Designing a minibinder against ribosome-binding factor A

Ribosome-binding factor A is a bacterial protein that helps the small ribosomal subunit mature.

Target sequence: MKPSRLERLEALVKEEVSDIILKMKDPRIKFVTVTDVTISKDVKYAKIFISIMGEEEEKKNSFSAIKGATGFIRTELAHRLEIRRIPELSFVLDDSIERGVRLANYIEKIVHSDES

The site spans two regions of the target: strands and loops bearing Phe31, Thr33 and Met53, and a C-terminal helix presenting Arg99, Leu103, Ile107, Ile110 and Val111. The binder has 73 residues in two helices.

Starting design: MSKEKLKRLKKYLIEDFLDNLKIVRKILEKAFKETKSPKKRKKILEAIEKELKEQLKEFKFFMKKIEKEEKKQ

The predicted pose of the binder on its target:
């Protein structure tokens, strides 16, 4: 099945934000990766799920650094995509609980889907 | 970064990976209890496969970064 326009944009944003974060020079942003992106249907909001490896204090510092750099990341994303409207970005820590809930919800939709 | 810290990071990475696998297992077991449909079960397994591939990719990514830090003297 071909991905929707929104799914293609989500994949593109995931790739570009991943690269932006990888190339940031803030020393607090060392063990960070983007795991998923969801974008609202009207393309106004993008939720960027990130995974951070480290001890609790280092994870807090990394997450704070990412949140503090939201404007920079959004500006860099706008330059790379060259589109008129860039969604507002919000970052979510993708821990075991968040990841599990997302997977369970997706699979529950399959379980309760109509089957002919 | 010290040897001690890198050792702790490896331990954390492995434990997190295993914890996530336990969660995926529980989700699969519940889903298979809820449906016997071969068509639905195939779609469920495809979703699980995609999730496991992403978790392995993340694990490899972080392990590689730890290895790079170990090579710095």

Every structure and binding outcome here is predicted by computation, and none is measured. Each mutant is made from the current lead, initially the starting design, and compared with it. Mutated residues always belong to the binder.

The first mutant changes arginine 8 to lysine, tyrosine 12 to histidine and phenylalanine 61 to leucine. Arg8 forms a salt bridge with target Glu55, Tyr12 contacts target Met53 and Lys59, and Phe61 rests on target Thr33. The combination is expected to hurt binding. Lys8 loses the bridge, while His12 and Leu61 only graze the target, perhaps because shorter side chains lack the reach.

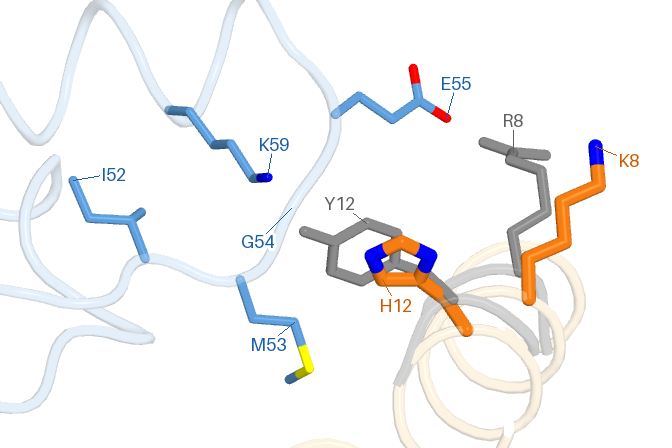
Tyrosine 12 to histidine and arginine 8 to lysine near target Met53, Glu55 and Lys59, with old side chains gray, new ones orange and target residues blue. In every panel, a dashed line is a polar contact in that particular model; a bond that most other predictions lack is treated as absent in the text.

Next come glutamate 54 to leucine and glutamate 58 to aspartate. Glu54 pairs with target Lys14, while binder Glu58 pairs with target Arg99 and hydrogen-bonds to target Ser51. This mutant is expected to be a weaker binder. Asp58 keeps its salt bridge, but the links to Lys14 and Ser51 disappear, and Leu54 seems to offer little in return.

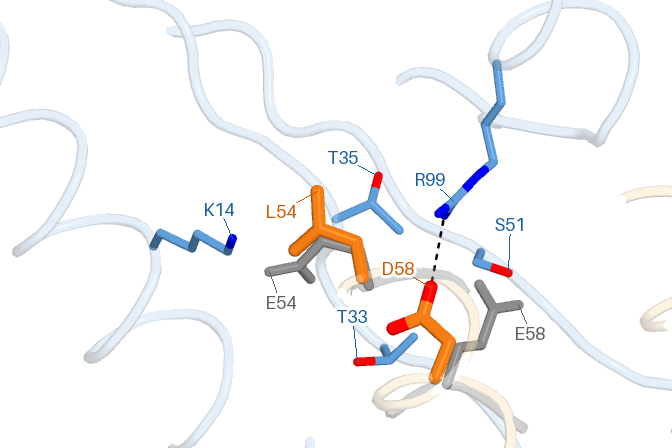
Glutamate 58 to aspartate and glutamate 54 to leucine, with target Lys14, Ser51 and Arg99.

Consider phenylalanine 62 to asparagine with lysine 65 to tryptophan. Phe62 covers target Phe31, Val32, Thr33, Ser51 and Met53, and Lys65 touches Phe31 and hydrogen-bonds to the backbone of target Lys30. The pair is predicted to diminish binding greatly. Asn62 retains only Met53, and Trp65 only Phe31. Lost packing, the lost hydrogen bond or tryptophan's bulk could each contribute.

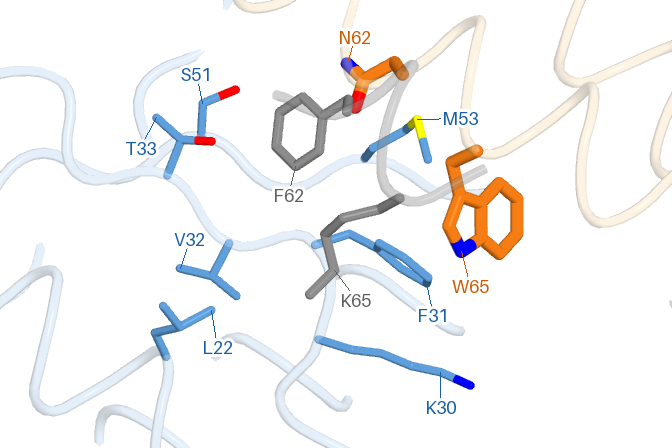
Phenylalanine 62 to asparagine and lysine 65 to tryptophan, with target Lys30, Phe31 and Met53.

Another mutant combines tyrosine 12 to glutamine, valine 24 to alanine, isoleucine 44 to valine and phenylalanine 62 to asparagine. Tyr12 and Phe62 both meet target Met53, Val24 grazes target Leu103, and Ile44 lies against target Ile107 and Ile110. The set is expected to help, and becomes the current lead. Asn62 now hydrogen-bonds to target Thr33, Val44 keeps both partners, and Gln12 and Ala24 make little or no contact. Binder Glu51 and Glu58 gain salt bridges to target Arg99 and Lys14, respectively. These polar links may explain the gain, though no single mutation can be credited.

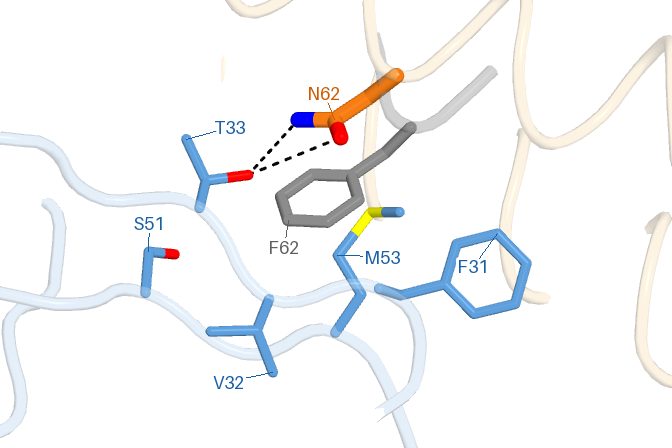
Phenylalanine 62 to asparagine, with target Phe31, Thr33 and Met53.

Now take isoleucine 27 to tryptophan, threonine 35 to isoleucine and valine 44 to methionine. All face the target's helix: Ile27 at Leu103, Ala104 and Ile107, Thr35 at Val111, and Val44 at Ile107 and Ile110. A far weaker binder is expected. It cannot be placed reliably, so its contacts are unknown, but larger side chains may crowd this surface.

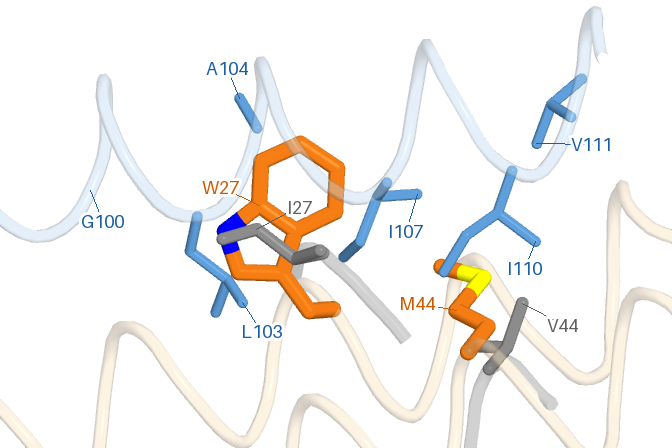
Isoleucine 27 to tryptophan and valine 44 to methionine, with target Leu103, Ile107 and Ile110.

The next mutations are leucine 9 to histidine, glutamine 12 to leucine, lysine 65 to phenylalanine and glutamate 69 to tryptophan. Leu9, Lys65 and Glu69 surround target Phe31. Leu9 also contacts target Met53, which Gln12 grazes, and Glu69 pairs with target Lys30. They are expected to hurt considerably. His9 trades Met53 for a hydrogen bond to target Glu58, and Leu12 makes only light contact. Both aromatics lie against Lys30, whose salt bridge is gone. Their packing apparently cannot offset these losses.

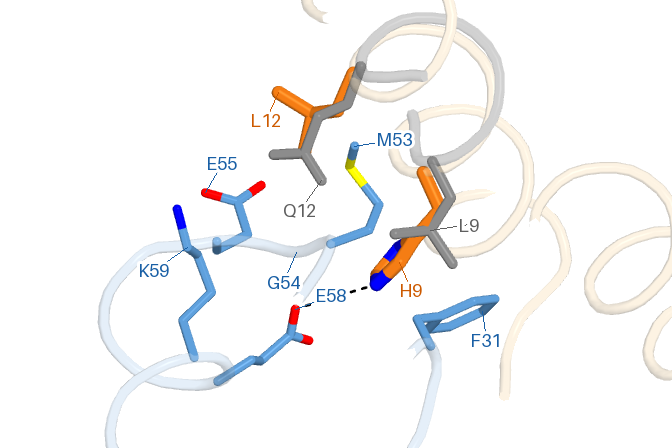
Leucine 9 to histidine and glutamine 12 to leucine, with target Phe31, Met53 and Glu58.

Turn to glutamine 12 to lysine, aspartate 16 to glutamate and glutamate 58 to arginine. Gln12 brushes target Met53, Gly54 and Lys59, Asp16 brushes target Ser96, and binder Glu58 bridges target Lys14 and Arg99. These mutations are predicted to diminish binding sharply. Arg58 loses both bridges and rests on target Thr35, while Glu16 changes little. Lys12 bonds to the Gly54 backbone but sits near Lys59. Added positive charge probably suits these basic surroundings poorly.

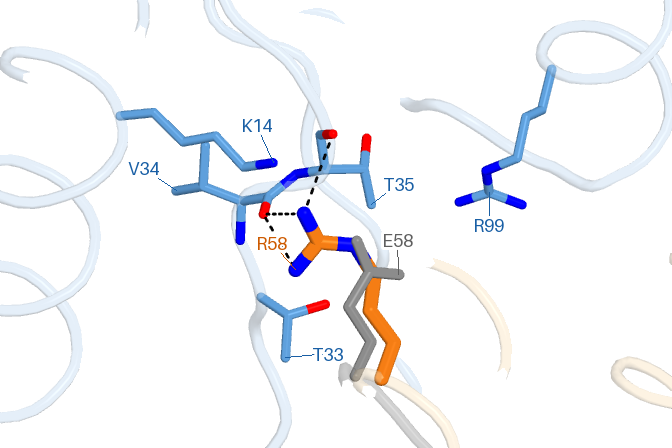
Glutamate 58 to arginine, with target Lys14, Thr35 and Arg99.

Lysine 43 to leucine and alanine 47 to aspartate alter residues touching target Ile110 and Tyr106, respectively. The result is expected to be a much weaker binder. Both new side chains meet Ile110, and position 47 leaves Tyr106. A carboxylate is plausibly costly against this hydrophobic surface, although the mutations are not tested separately.

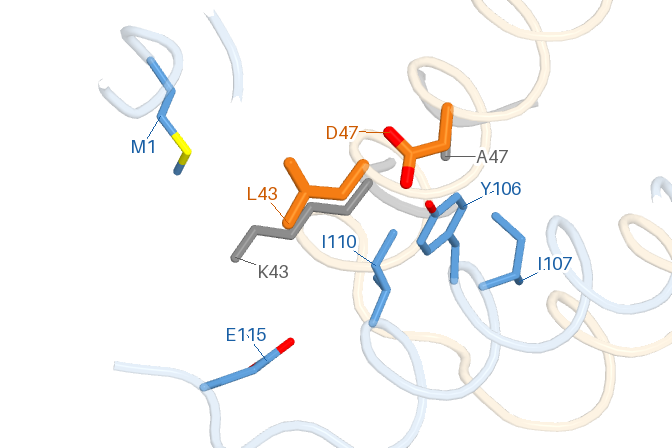
Alanine 47 to aspartate and lysine 43 to leucine, with target Tyr106 and Ile110.

Another set comprises isoleucine 27 to glutamine, lysine 40 to arginine, asparagine 62 to proline and isoleucine 66 to tyrosine. Ile27 sits on the target's helix, Lys40 bonds to the backbone of target Val111 and Ser113, Asn62 bonds to target Thr33, and Ile66 contacts target Phe31 and Met53. This is expected to hurt severely. No dependable complex emerges. Proline may disrupt the binder's second helix, and glutamine may suit a hydrophobic patch poorly.

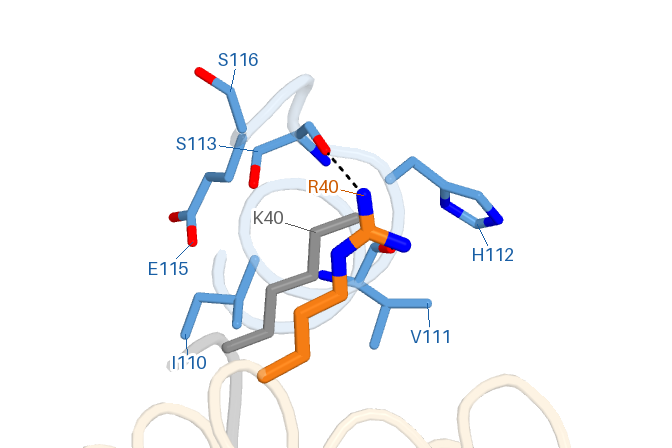
Lysine 40 to arginine, with target Val111 and Ser113.

Next are aspartate 16 to methionine and arginine 25 to leucine. Asp16 only skims target Ser96, and Arg25 has no lasting target contact. The pair is predicted to boost binding and is carried forward in the current lead. Met16 settles against target Met53, while Leu25 stays off the interface. Added hydrophobic packing is a likely reason, though Leu25 could act through the binder's fold.

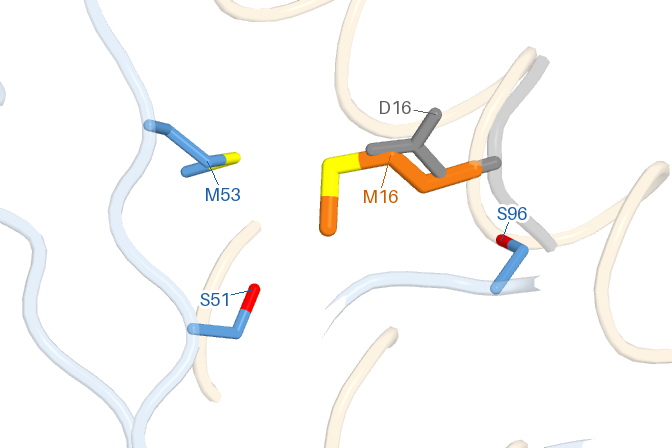
Aspartate 16 to methionine, with target Met53 and Ser96.

Arginine 8 to lysine, glutamate 51 to phenylalanine and glutamate 54 to serine replace the salt-bridge partners of target Glu55, Arg99 and Lys14, respectively. A weaker binder is expected. Lys8 keeps its bridge, Phe51 lies against target Arg99 and Leu103, and Ser54 loses contact. Giving up two neighboring acidic residues at once may be the cost.

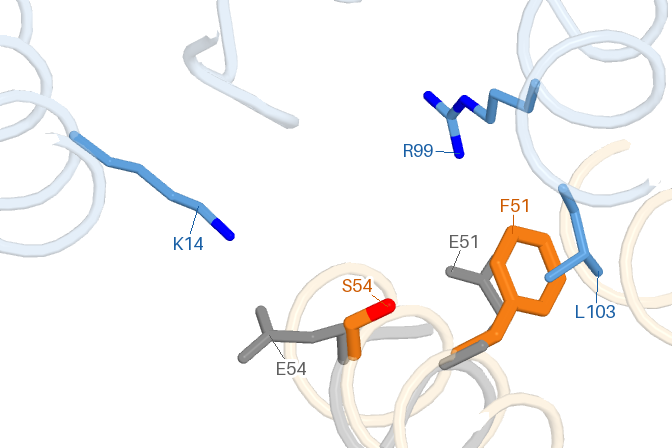
Glutamate 51 to phenylalanine and glutamate 54 to serine, with target Lys14, Arg99 and Leu103.

A related mutant carries just arginine 8 to lysine and glutamate 54 to serine, again replacing the partners of target Glu55 and Lys14. Predicted binding is about unchanged. Both bridges fade to glancing contacts, suggesting that neither is essential. Phe51 is the only difference from the previous mutant, so it appears unfavorable in this background.

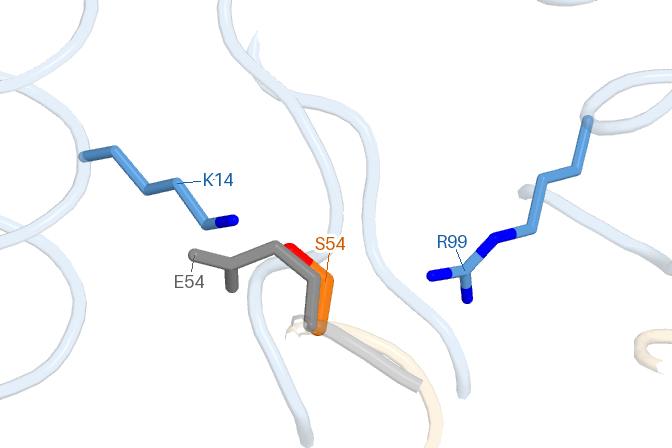
Glutamate 54 to serine, with target Lys14 and Arg99.

Now combine glutamine 12 to phenylalanine, isoleucine 27 to alanine, glutamate 34 to lysine and phenylalanine 61 to aspartate. In the current lead, Gln12 touches target Met53 and bonds to the backbone of target Gly54, and Ile27 covers target Gly100, Leu103, Ala104 and Ile107. Glu34 lies near target Glu108, and Phe61 grazes target Leu22. The set is predicted to diminish binding greatly. Lys34 gains a salt bridge to Glu108, but Phe12 and Ala27 make scant contact and Asp61 none that lasts. The lost packing and hydrogen bond probably outweigh the better charge match.

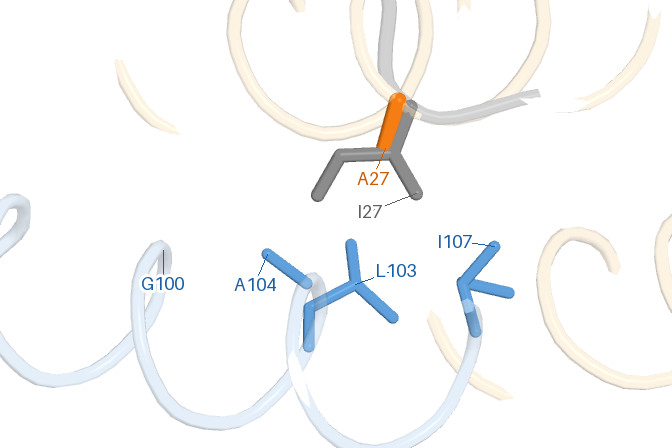
Isoleucine 27 to alanine, with target Gly100, Leu103, Ala104 and Ile107.

Glutamate 51 to valine comes with phenylalanine 61 to tyrosine. Glu51 pairs with target Arg99 and touches target Leu103, while Phe61 skims target Leu22. These mutations are expected to hurt. Tyr61 meets Leu22 more fully, but Val51 keeps only Leu103. Valine may be too short to reach Arg99, and it is also a poorer helix former.

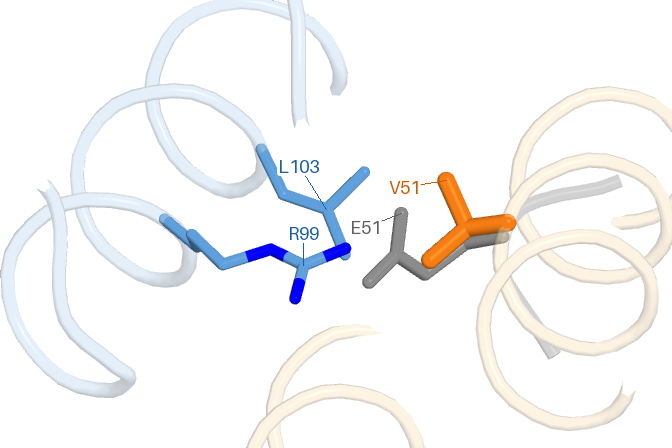
Glutamate 51 to valine, with target Arg99 and Leu103.

Consider isoleucine 23 to lysine, alanine 24 to serine and lysine 65 to aspartate. Ile23 rests on target Ser96, Ala24 grazes target Leu103, and Lys65 engages target Lys30 and Phe31. This mutant is expected to be a weaker binder. Lys23 loses contact, Ser24 changes little, and the binder shifts, with Asp65 reaching target Phe63 and Lys67. The new contacts seemingly fail to replace those lost, including salt bridges to target Glu55 and Glu58.

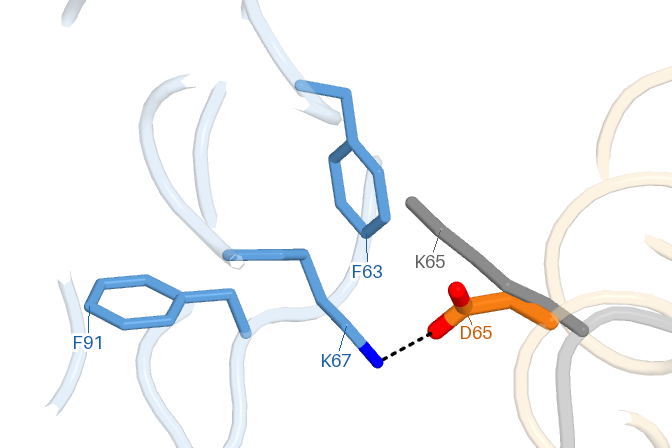
Lysine 65 to aspartate near target Phe63 and Lys67, with the old binder overlaid on the new pose.

Take lysine 42 to glutamate, glutamate 51 to phenylalanine and glutamine 55 to valine. Lys42 has no regular target partner, Glu51 pairs with target Arg99 and touches target Leu103, and Gln55 brushes Arg99. The combination is expected to help, and becomes the current lead. Phe51 lies against Arg99 and Leu103, Val55 still only brushes Arg99, and Glu42 stays clear. Binder Ala47 also gains target Ile107. Since Phe51 appeared unfavorable earlier, its value may depend on neighbors such as Glu54, or the gain may come from the other mutations. The contacts do not settle this.

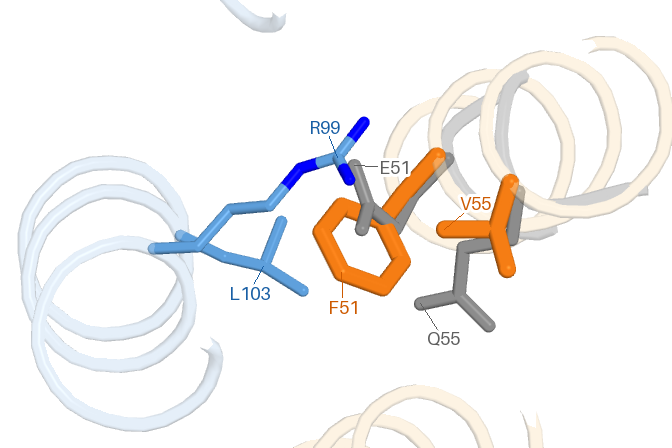
Glutamate 51 to phenylalanine and glutamine 55 to valine, with target Arg99 and Leu103.

This lead is the best design overall and is expected to be a far stronger binder than the start. It carries Gln12, Met16, Ala24, Leu25, Glu42, Val44, Phe51, Val55 and Asn62.

Final design: MSKEKLKRLKKQLIEMFLDNLKIALKILEKAFKETKSPKKREKVLEAIEKFLKEVLKEFKFNMKKIEKEEKKQ

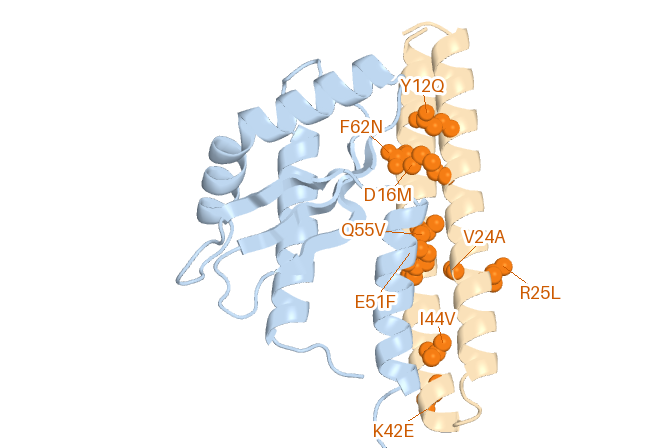
The final complex, with the target pale blue, the binder pale orange and side chains that differ from the start as orange spheres.

The predictions favor a binder that covers two hydrophobic patches. Binder Leu9, Leu13, Met16 and Ile66 supply nonpolar side chains around target Phe31 and Met53. Binder Ile27, Val44, Ala47 and Ile48 fit the target's helix, which appears to prefer closely sized aliphatic residues. Polar contacts complete the interface: binder Glu58 with target Arg99, Asn62 with target Thr33, and Gln12, Lys40 and Lys65 with the target's backbone. Position 51 accepts glutamate or, depending on context, phenylalanine, both of which reach Arg99.

Although these lessons come from combined mutations, the predictions argue against very large, very small or polar residues at binder position 27, negative charge at 47 or 65, positive charge facing target Lys14, Lys59 or Arg99, and proline within the second helix.